# A helical minibinder against a Bacteroidota cohesin domain

The starting design is a 66-residue minibinder that lays two helices across the strands and loops of its target, a cohesin domain-containing protein from Bacteroidota. All structures and changes in binding described here come from computation, not experiment.

Target sequence: MKASKRSYAPGETVEIRVSGRGLKSVNALSFALPYDPQQLEYVGIEAPGLGQMRNFTADRLHTNGVKALYPTFVNVGEQATAEGDGELLVIRFRTRKAYVYDLQPADGLLVDKRMNQAAF

Starting binder: MKMSKEDRQRFRAFEKIAKRQLKQLKKEQAALKGSPESKENLRQLKEQMREISNEFVEYIEEKQQQ

Helix 1 runs over the target's Ala28, Leu109 and Val111, while helix 2 covers its Phe56, Val74 and Val76. The turn between the helices sits by target His62 and Thr63. Every mutation is in the binder, and each step builds on the best design so far.

## The central strands and the two helices

Step 1 makes Ile17→Val and Leu42→Val, and predicted affinity is higher. Valine keeps isoleucine's contacts with target Ala28, Ser30 and Leu109, although binder Gln21 loses its hydrogen bonds to target Ser30 and Thr72. Position 42 has no lasting contact either way. The smaller side chain at 17 may fit better, but neither mutation is tested alone. Both carry forward.

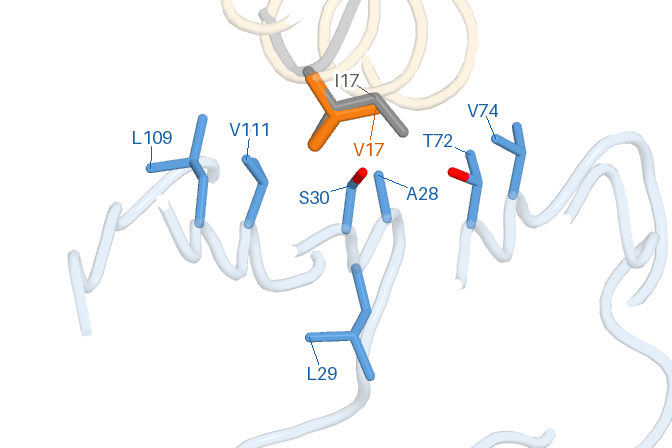
Ile17→Val near target Ala28, Ser30 and Leu109, with the old side chain gray, the new one orange and target residues blue. Throughout, dashed lines are the polar contacts of just the one model drawn; the discussion ignores those that don't recur across predictions.

Step 2, Glu28→Gln with Ile52→Met, is expected to hurt. Gln28 preserves the hydrogen bond to target His62, and Met52 reaches target Val74 as well as Phe56. The contacts offer no clear reason for the decline, and the pair is dropped.

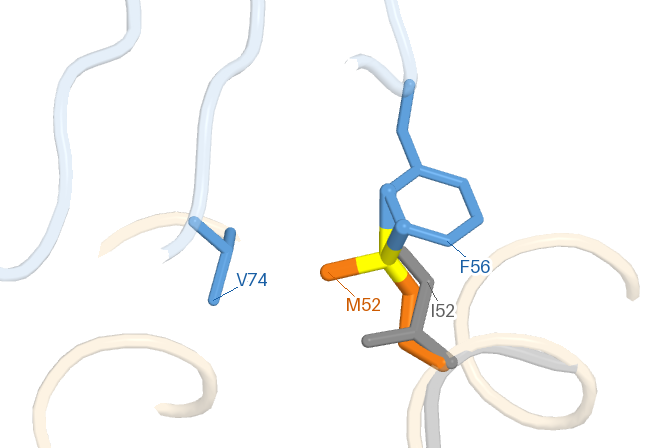
Ile52→Met beside target Phe56 and Val74.

With Glu37→Asp and Phe56→Asn, step 3 is predicted to bind far more weakly. The shorter Asp37 still touches target Leu61 but loses His62 and the hydrogen bond to Thr63. The binder's Phe56 lies against target Val74 and Val76, whereas asparagine only grazes Val76. Either lost reach or lost hydrophobic cover could be responsible.

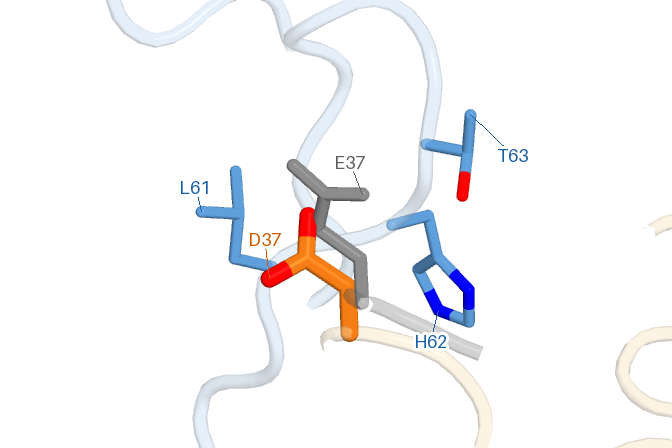
Glu37→Asp beside target Leu61, His62 and Thr63.

Step 4 combines Ile52→Val with Glu61→Lys and is superior by the score. Val52 stays on target Phe56 and adds Arg54, while position 61 makes no steady contact. Binder Gln21 regains its hydrogen bond to target Thr72, and binder Phe56 leaves target Val74. A compact valine may let helix 2 settle better, though the charge reversal could also contribute. Both mutations are kept.

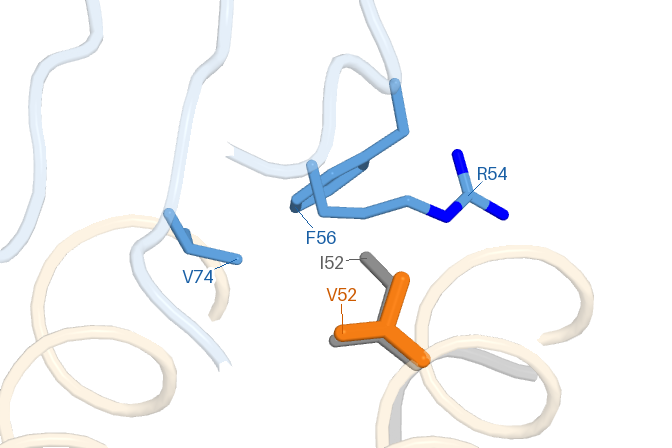
Ile52→Val among target Arg54, Phe56 and Val74.

In step 5, Leu45→Ala and Gln48→Glu are predicted to diminish binding sharply. Gln48 hydrogen-bonds to the target's Phe56 backbone and to its Arg60. Glutamate, lacking the amide's hydrogen-bond donor, trades these for a salt bridge with Arg60. Position 45 only brushes that arginine before and after. This step cannot divide the cost between the two.

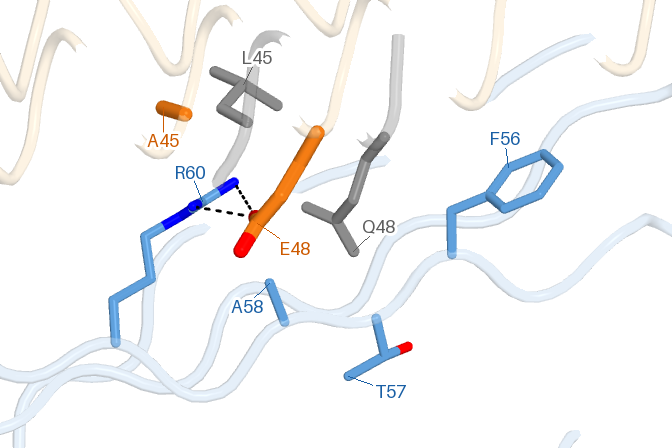
Gln48→Glu and Leu45→Ala near target Phe56, Ala58 and Arg60.

## Helix 1 along the target's Asp107 to Gln117 stretch

Step 6 brings Met1→Leu, Gln9→Leu, Arg20→Lys and Leu32→Asn, which together are predicted to boost binding. Lys20 gives up arginine's hydrogen bond to the target Asp107 backbone and rests against Asp107 and Leu109. Leu9 only skims target Lys113 and Met115, and binder Arg12 now leans on that methionine. Position 32 stays on target Thr63, and position 1 has no stable partner. No contact obviously explains the gain, and all four carry forward.

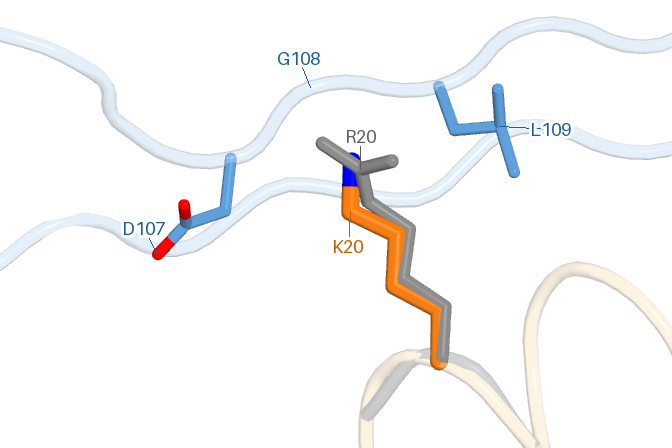
Arg20→Lys beside target Asp107, Gly108 and Leu109.

Arg12→Leu and Leu45→Ala, in step 7, lower predicted affinity. Leu12 still touches target Met115, and position 45 remains marginal to target Arg60, but binder Gln48 loses its hydrogen bond to that arginine. Leu45 may support the neighbouring interface despite hardly touching the target.

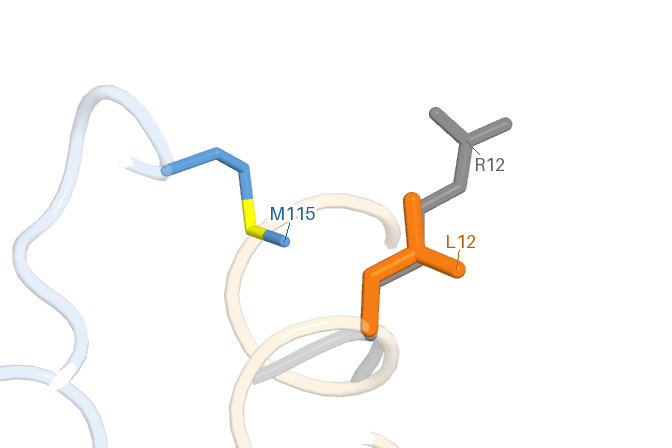
Arg12→Leu next to target Met115.

Step 8 pairs Arg12→Leu with Gln24→Ile and scores about the same, so neither is adopted. Position 12 keeps target Met115, and position 24 keeps target Asp107. Since Leu12 is tolerated here, Leu45→Ala looks the likelier liability in step 7.

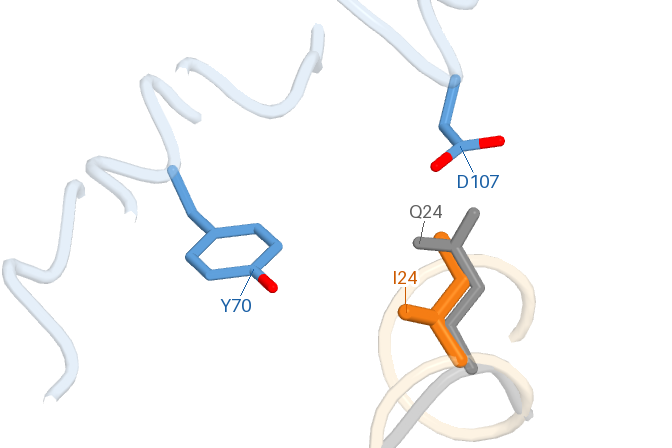
Gln24→Ile near target Tyr70 and Asp107.

Step 9 tries Leu9→Lys, Lys16→Ala, Asn32→Met and Ser53→Ala, and the result is inferior by the score. The long Lys16 side chain lies on target Val111 and Gln117, which alanine can scarcely reach. Lys9 gains a firmer contact with target Met115, Met32 keeps target Thr63, and position 53 stays out of the interface. Lost packing at 16 is a plausible cause, though it is not isolated.

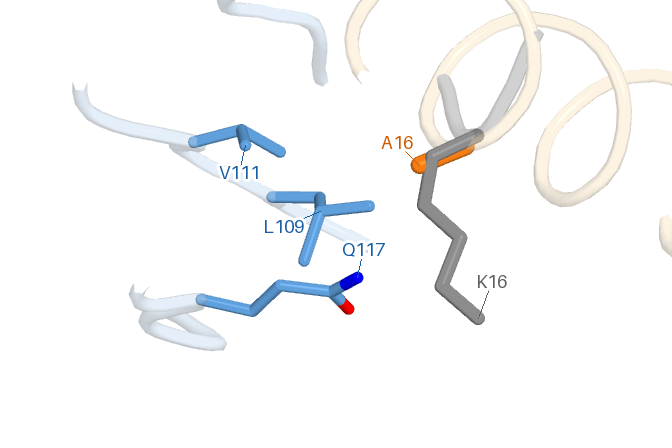
Lys16→Ala over target Leu109, Val111 and Gln117.

Step 10 introduces Phe14→Tyr, Val17→Ala, Glu37→Tyr and Lys63→Ser, and predicted affinity is much lower. Ala17 has only a faint hold on valine's partners, target Ala28, Ser30 and Leu109. Tyr14 keeps target Val74 but loses target Phe56, and Ser63 forfeits the salt bridge to target Glu78. Tyr37 adds a contact with target Thr63. Thinner central packing and the missing charge pair may both matter.

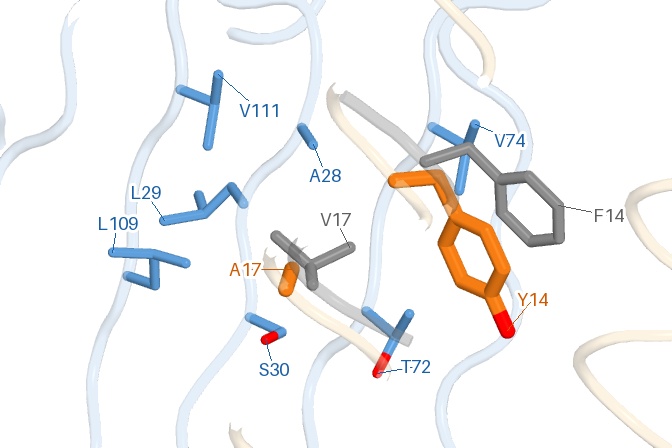
Val17→Ala and Phe14→Tyr near target Ala28, Ser30, Val74 and Leu109.

## Around the target's Arg60 and Thr63

Step 11, Ser35→Asn with Gln48→Glu, is predicted to bind more weakly. Asn35 touches target Thr63 without serine's hydrogen bond, although binder Glu28 now bonds to that threonine. Glu48 again exchanges glutamine's hydrogen bonds for a salt bridge with target Arg60.

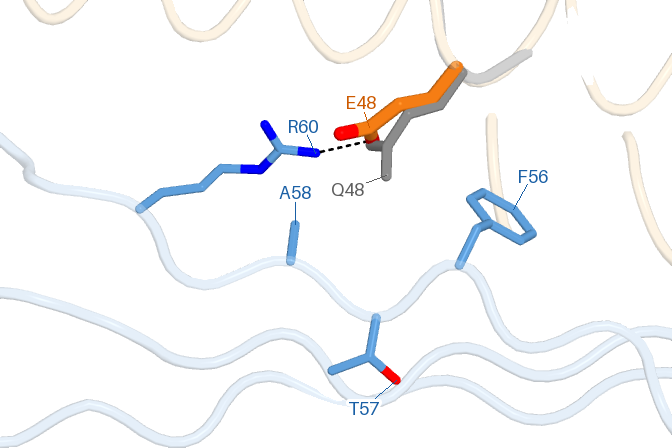
Gln48→Glu beside target Phe56, Thr57 and Arg60.

In step 12, Ser38→Ala and Gln48→Glu leave predicted affinity essentially unchanged, and the best design so far stands. Position 38 loses a glancing contact with target Thr63, and Glu48 forms the same salt bridge. Glutamate can evidently be accommodated, which suggests that the losses in steps 5 and 11 owe more to the accompanying mutations or to the combinations.

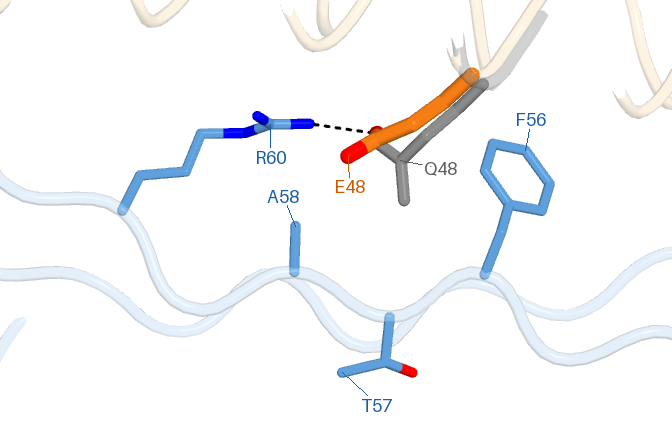
Gln48→Glu with target Phe56, Ala58 and Arg60.

## The target-facing side of helix 1

Step 13 makes Arg12→His, Lys16→Leu, Gln24→Glu and Tyr59→Phe, with no real change by the score. His12 keeps target Met115, and Leu16 adds that methionine to lysine's partners, consistent with bulk mattering more than charge at 16. Glu24 puts a like charge beside target Asp107, and the ring at 59 shifts from target Val76 toward Glu78. Gains and losses could be cancelling, and none is retained.

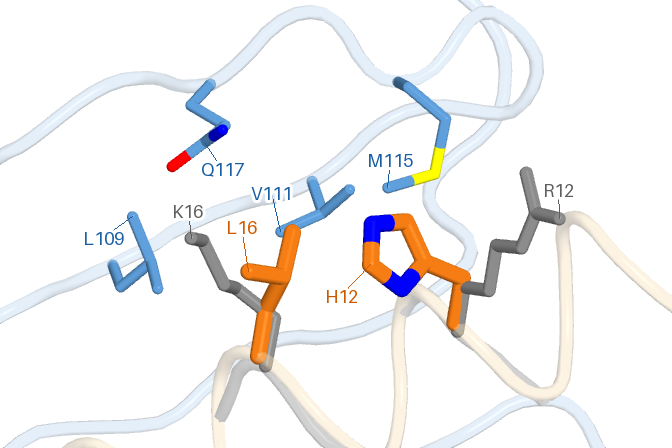
Lys16→Leu and Arg12→His near target Val111, Met115 and Gln117.

Val17→Gly and Leu25→Val, in step 14, are expected to hurt badly. Beforehand, Val17 sits on target Ala28, Ser30 and Leu109, and Leu25 on target Arg60. The variant cannot be placed reliably, so its contacts are unknown. Glycine removes the side chain and tends to destabilize helices, which may contribute.

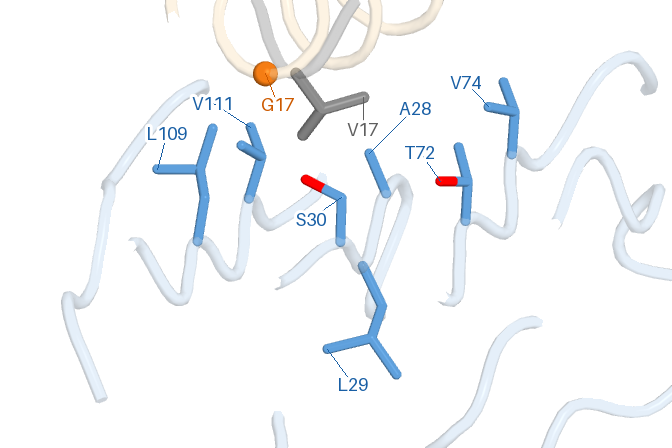
Val17→Gly over target Ala28, Ser30 and Leu109.

Step 15 tests Ala13→Asp with Lys20→Arg and is far inferior by the score. Asp13 keeps alanine's contacts with target Asn27 and Val111 and adds a hydrogen bond to Asn27. Arg20 holds target Leu109 but loses Asp107. Pressing a carboxylate against valine may cost more in lost hydration than the new bond repays.

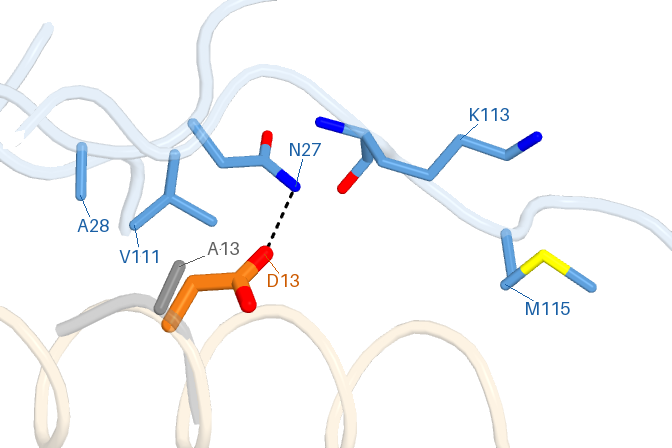
Ala13→Asp among target Asn27, Ala28 and Val111.

For step 16, Ala13→Tyr and Asn32→Asp are predicted to diminish binding greatly. No dependable bound arrangement emerges to compare with Ala13 on target Asn27 and Val111, or Asn32 on target Thr63. A reasonable inference is that tyrosine is too large for alanine's space, though Asp32 is not tested separately.

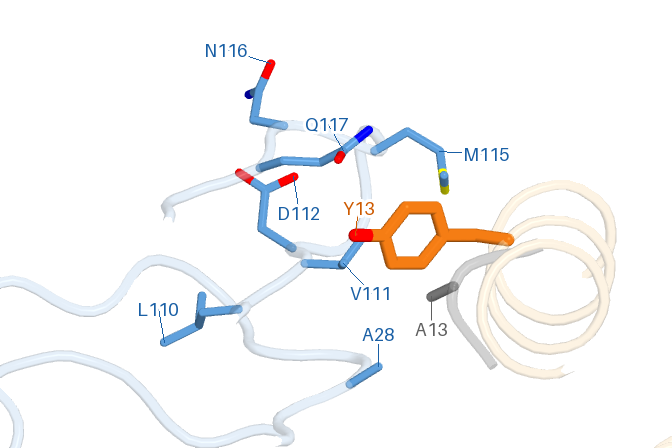
Ala13→Tyr, laid onto the earlier design's pose, near target Ala28, Val111 and Met115.

Step 17 combines Ala18→Asp, Lys20→Arg, Gln21→Asn and Val52→Ile, and is predicted to bind much more weakly. Gln21 hydrogen-bonds to target Arg60 and Thr72, whereas the shorter asparagine bonds to target Ser30 instead. Binder Gln48 also loses its bond to Arg60. Arg20 gains backbone hydrogen bonds to target Asp107 and Gly108, Ile52 swaps target Arg54 for Val74, and position 18 has no steady contact. Disruption around Arg60 is one possible cause, and aspartate's poor fit within helices is another.

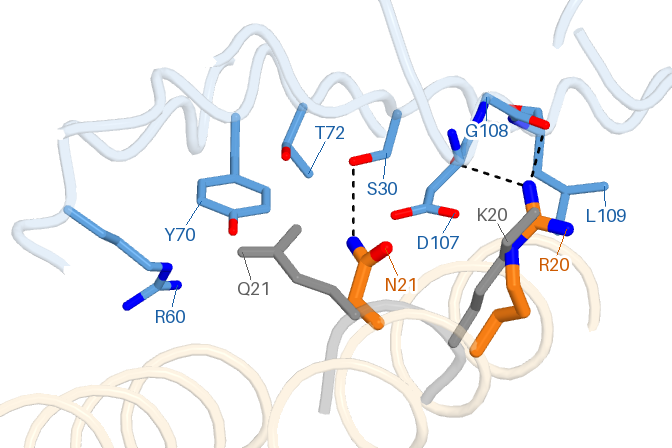
Lys20→Arg and Gln21→Asn near target Ser30, Arg60, Thr72 and Asp107.

## The whole interface

The best design overall comes from step 6 and is predicted to bind far more tightly than the start. It carries Met1→Leu, Gln9→Leu, Ile17→Val, Arg20→Lys, Leu32→Asn, Leu42→Val, Ile52→Val and Glu61→Lys.

Final binder: LKMSKEDRLRFRAFEKVAKKQLKQLKKEQAANKGSPESKENVRQLKEQMREVSNEFVEYIKEKQQQ

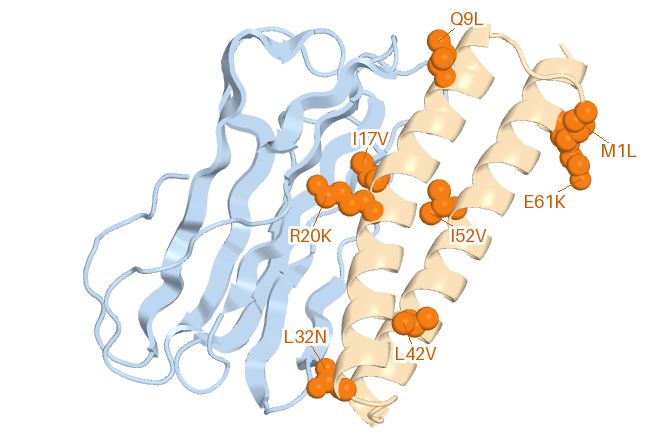
The final complex, with the target pale blue, the binder pale orange and side chains that differ from the start as orange spheres.

Because the mutations come in groups, preferences at single positions are inferences. On helix 1, the predictions favor a small, uncharged Ala13 against target Val111, a medium hydrophobic Val17 over target Ala28 and Leu109, and Phe14 by target Val74. They also favor a substantial side chain at 16, lysine at 20, and a glutamine at 21 that reaches target Arg60.

On helix 2, they favor a compact Val52 on target Phe56, a hydrophobic ring at binder position 56 over target Val76, and a supporting Leu45. Position 48 can take glutamine or, in some settings, glutamate. At the edges, the favored design keeps Ser35 and Glu37 along the target's Leu61 to Thr63, Glu55 paired with target Arg54, and Lys63 with target Glu78. Binder positions 12 and 24 appear permissive.

The predictions argue against charge or bulk at 13, anything smaller than valine at 17, and shortening the side chains at 21, 37, 45 or 56. An extra hydrogen bond or contact is not, by itself, a reason to expect tighter binding to this target.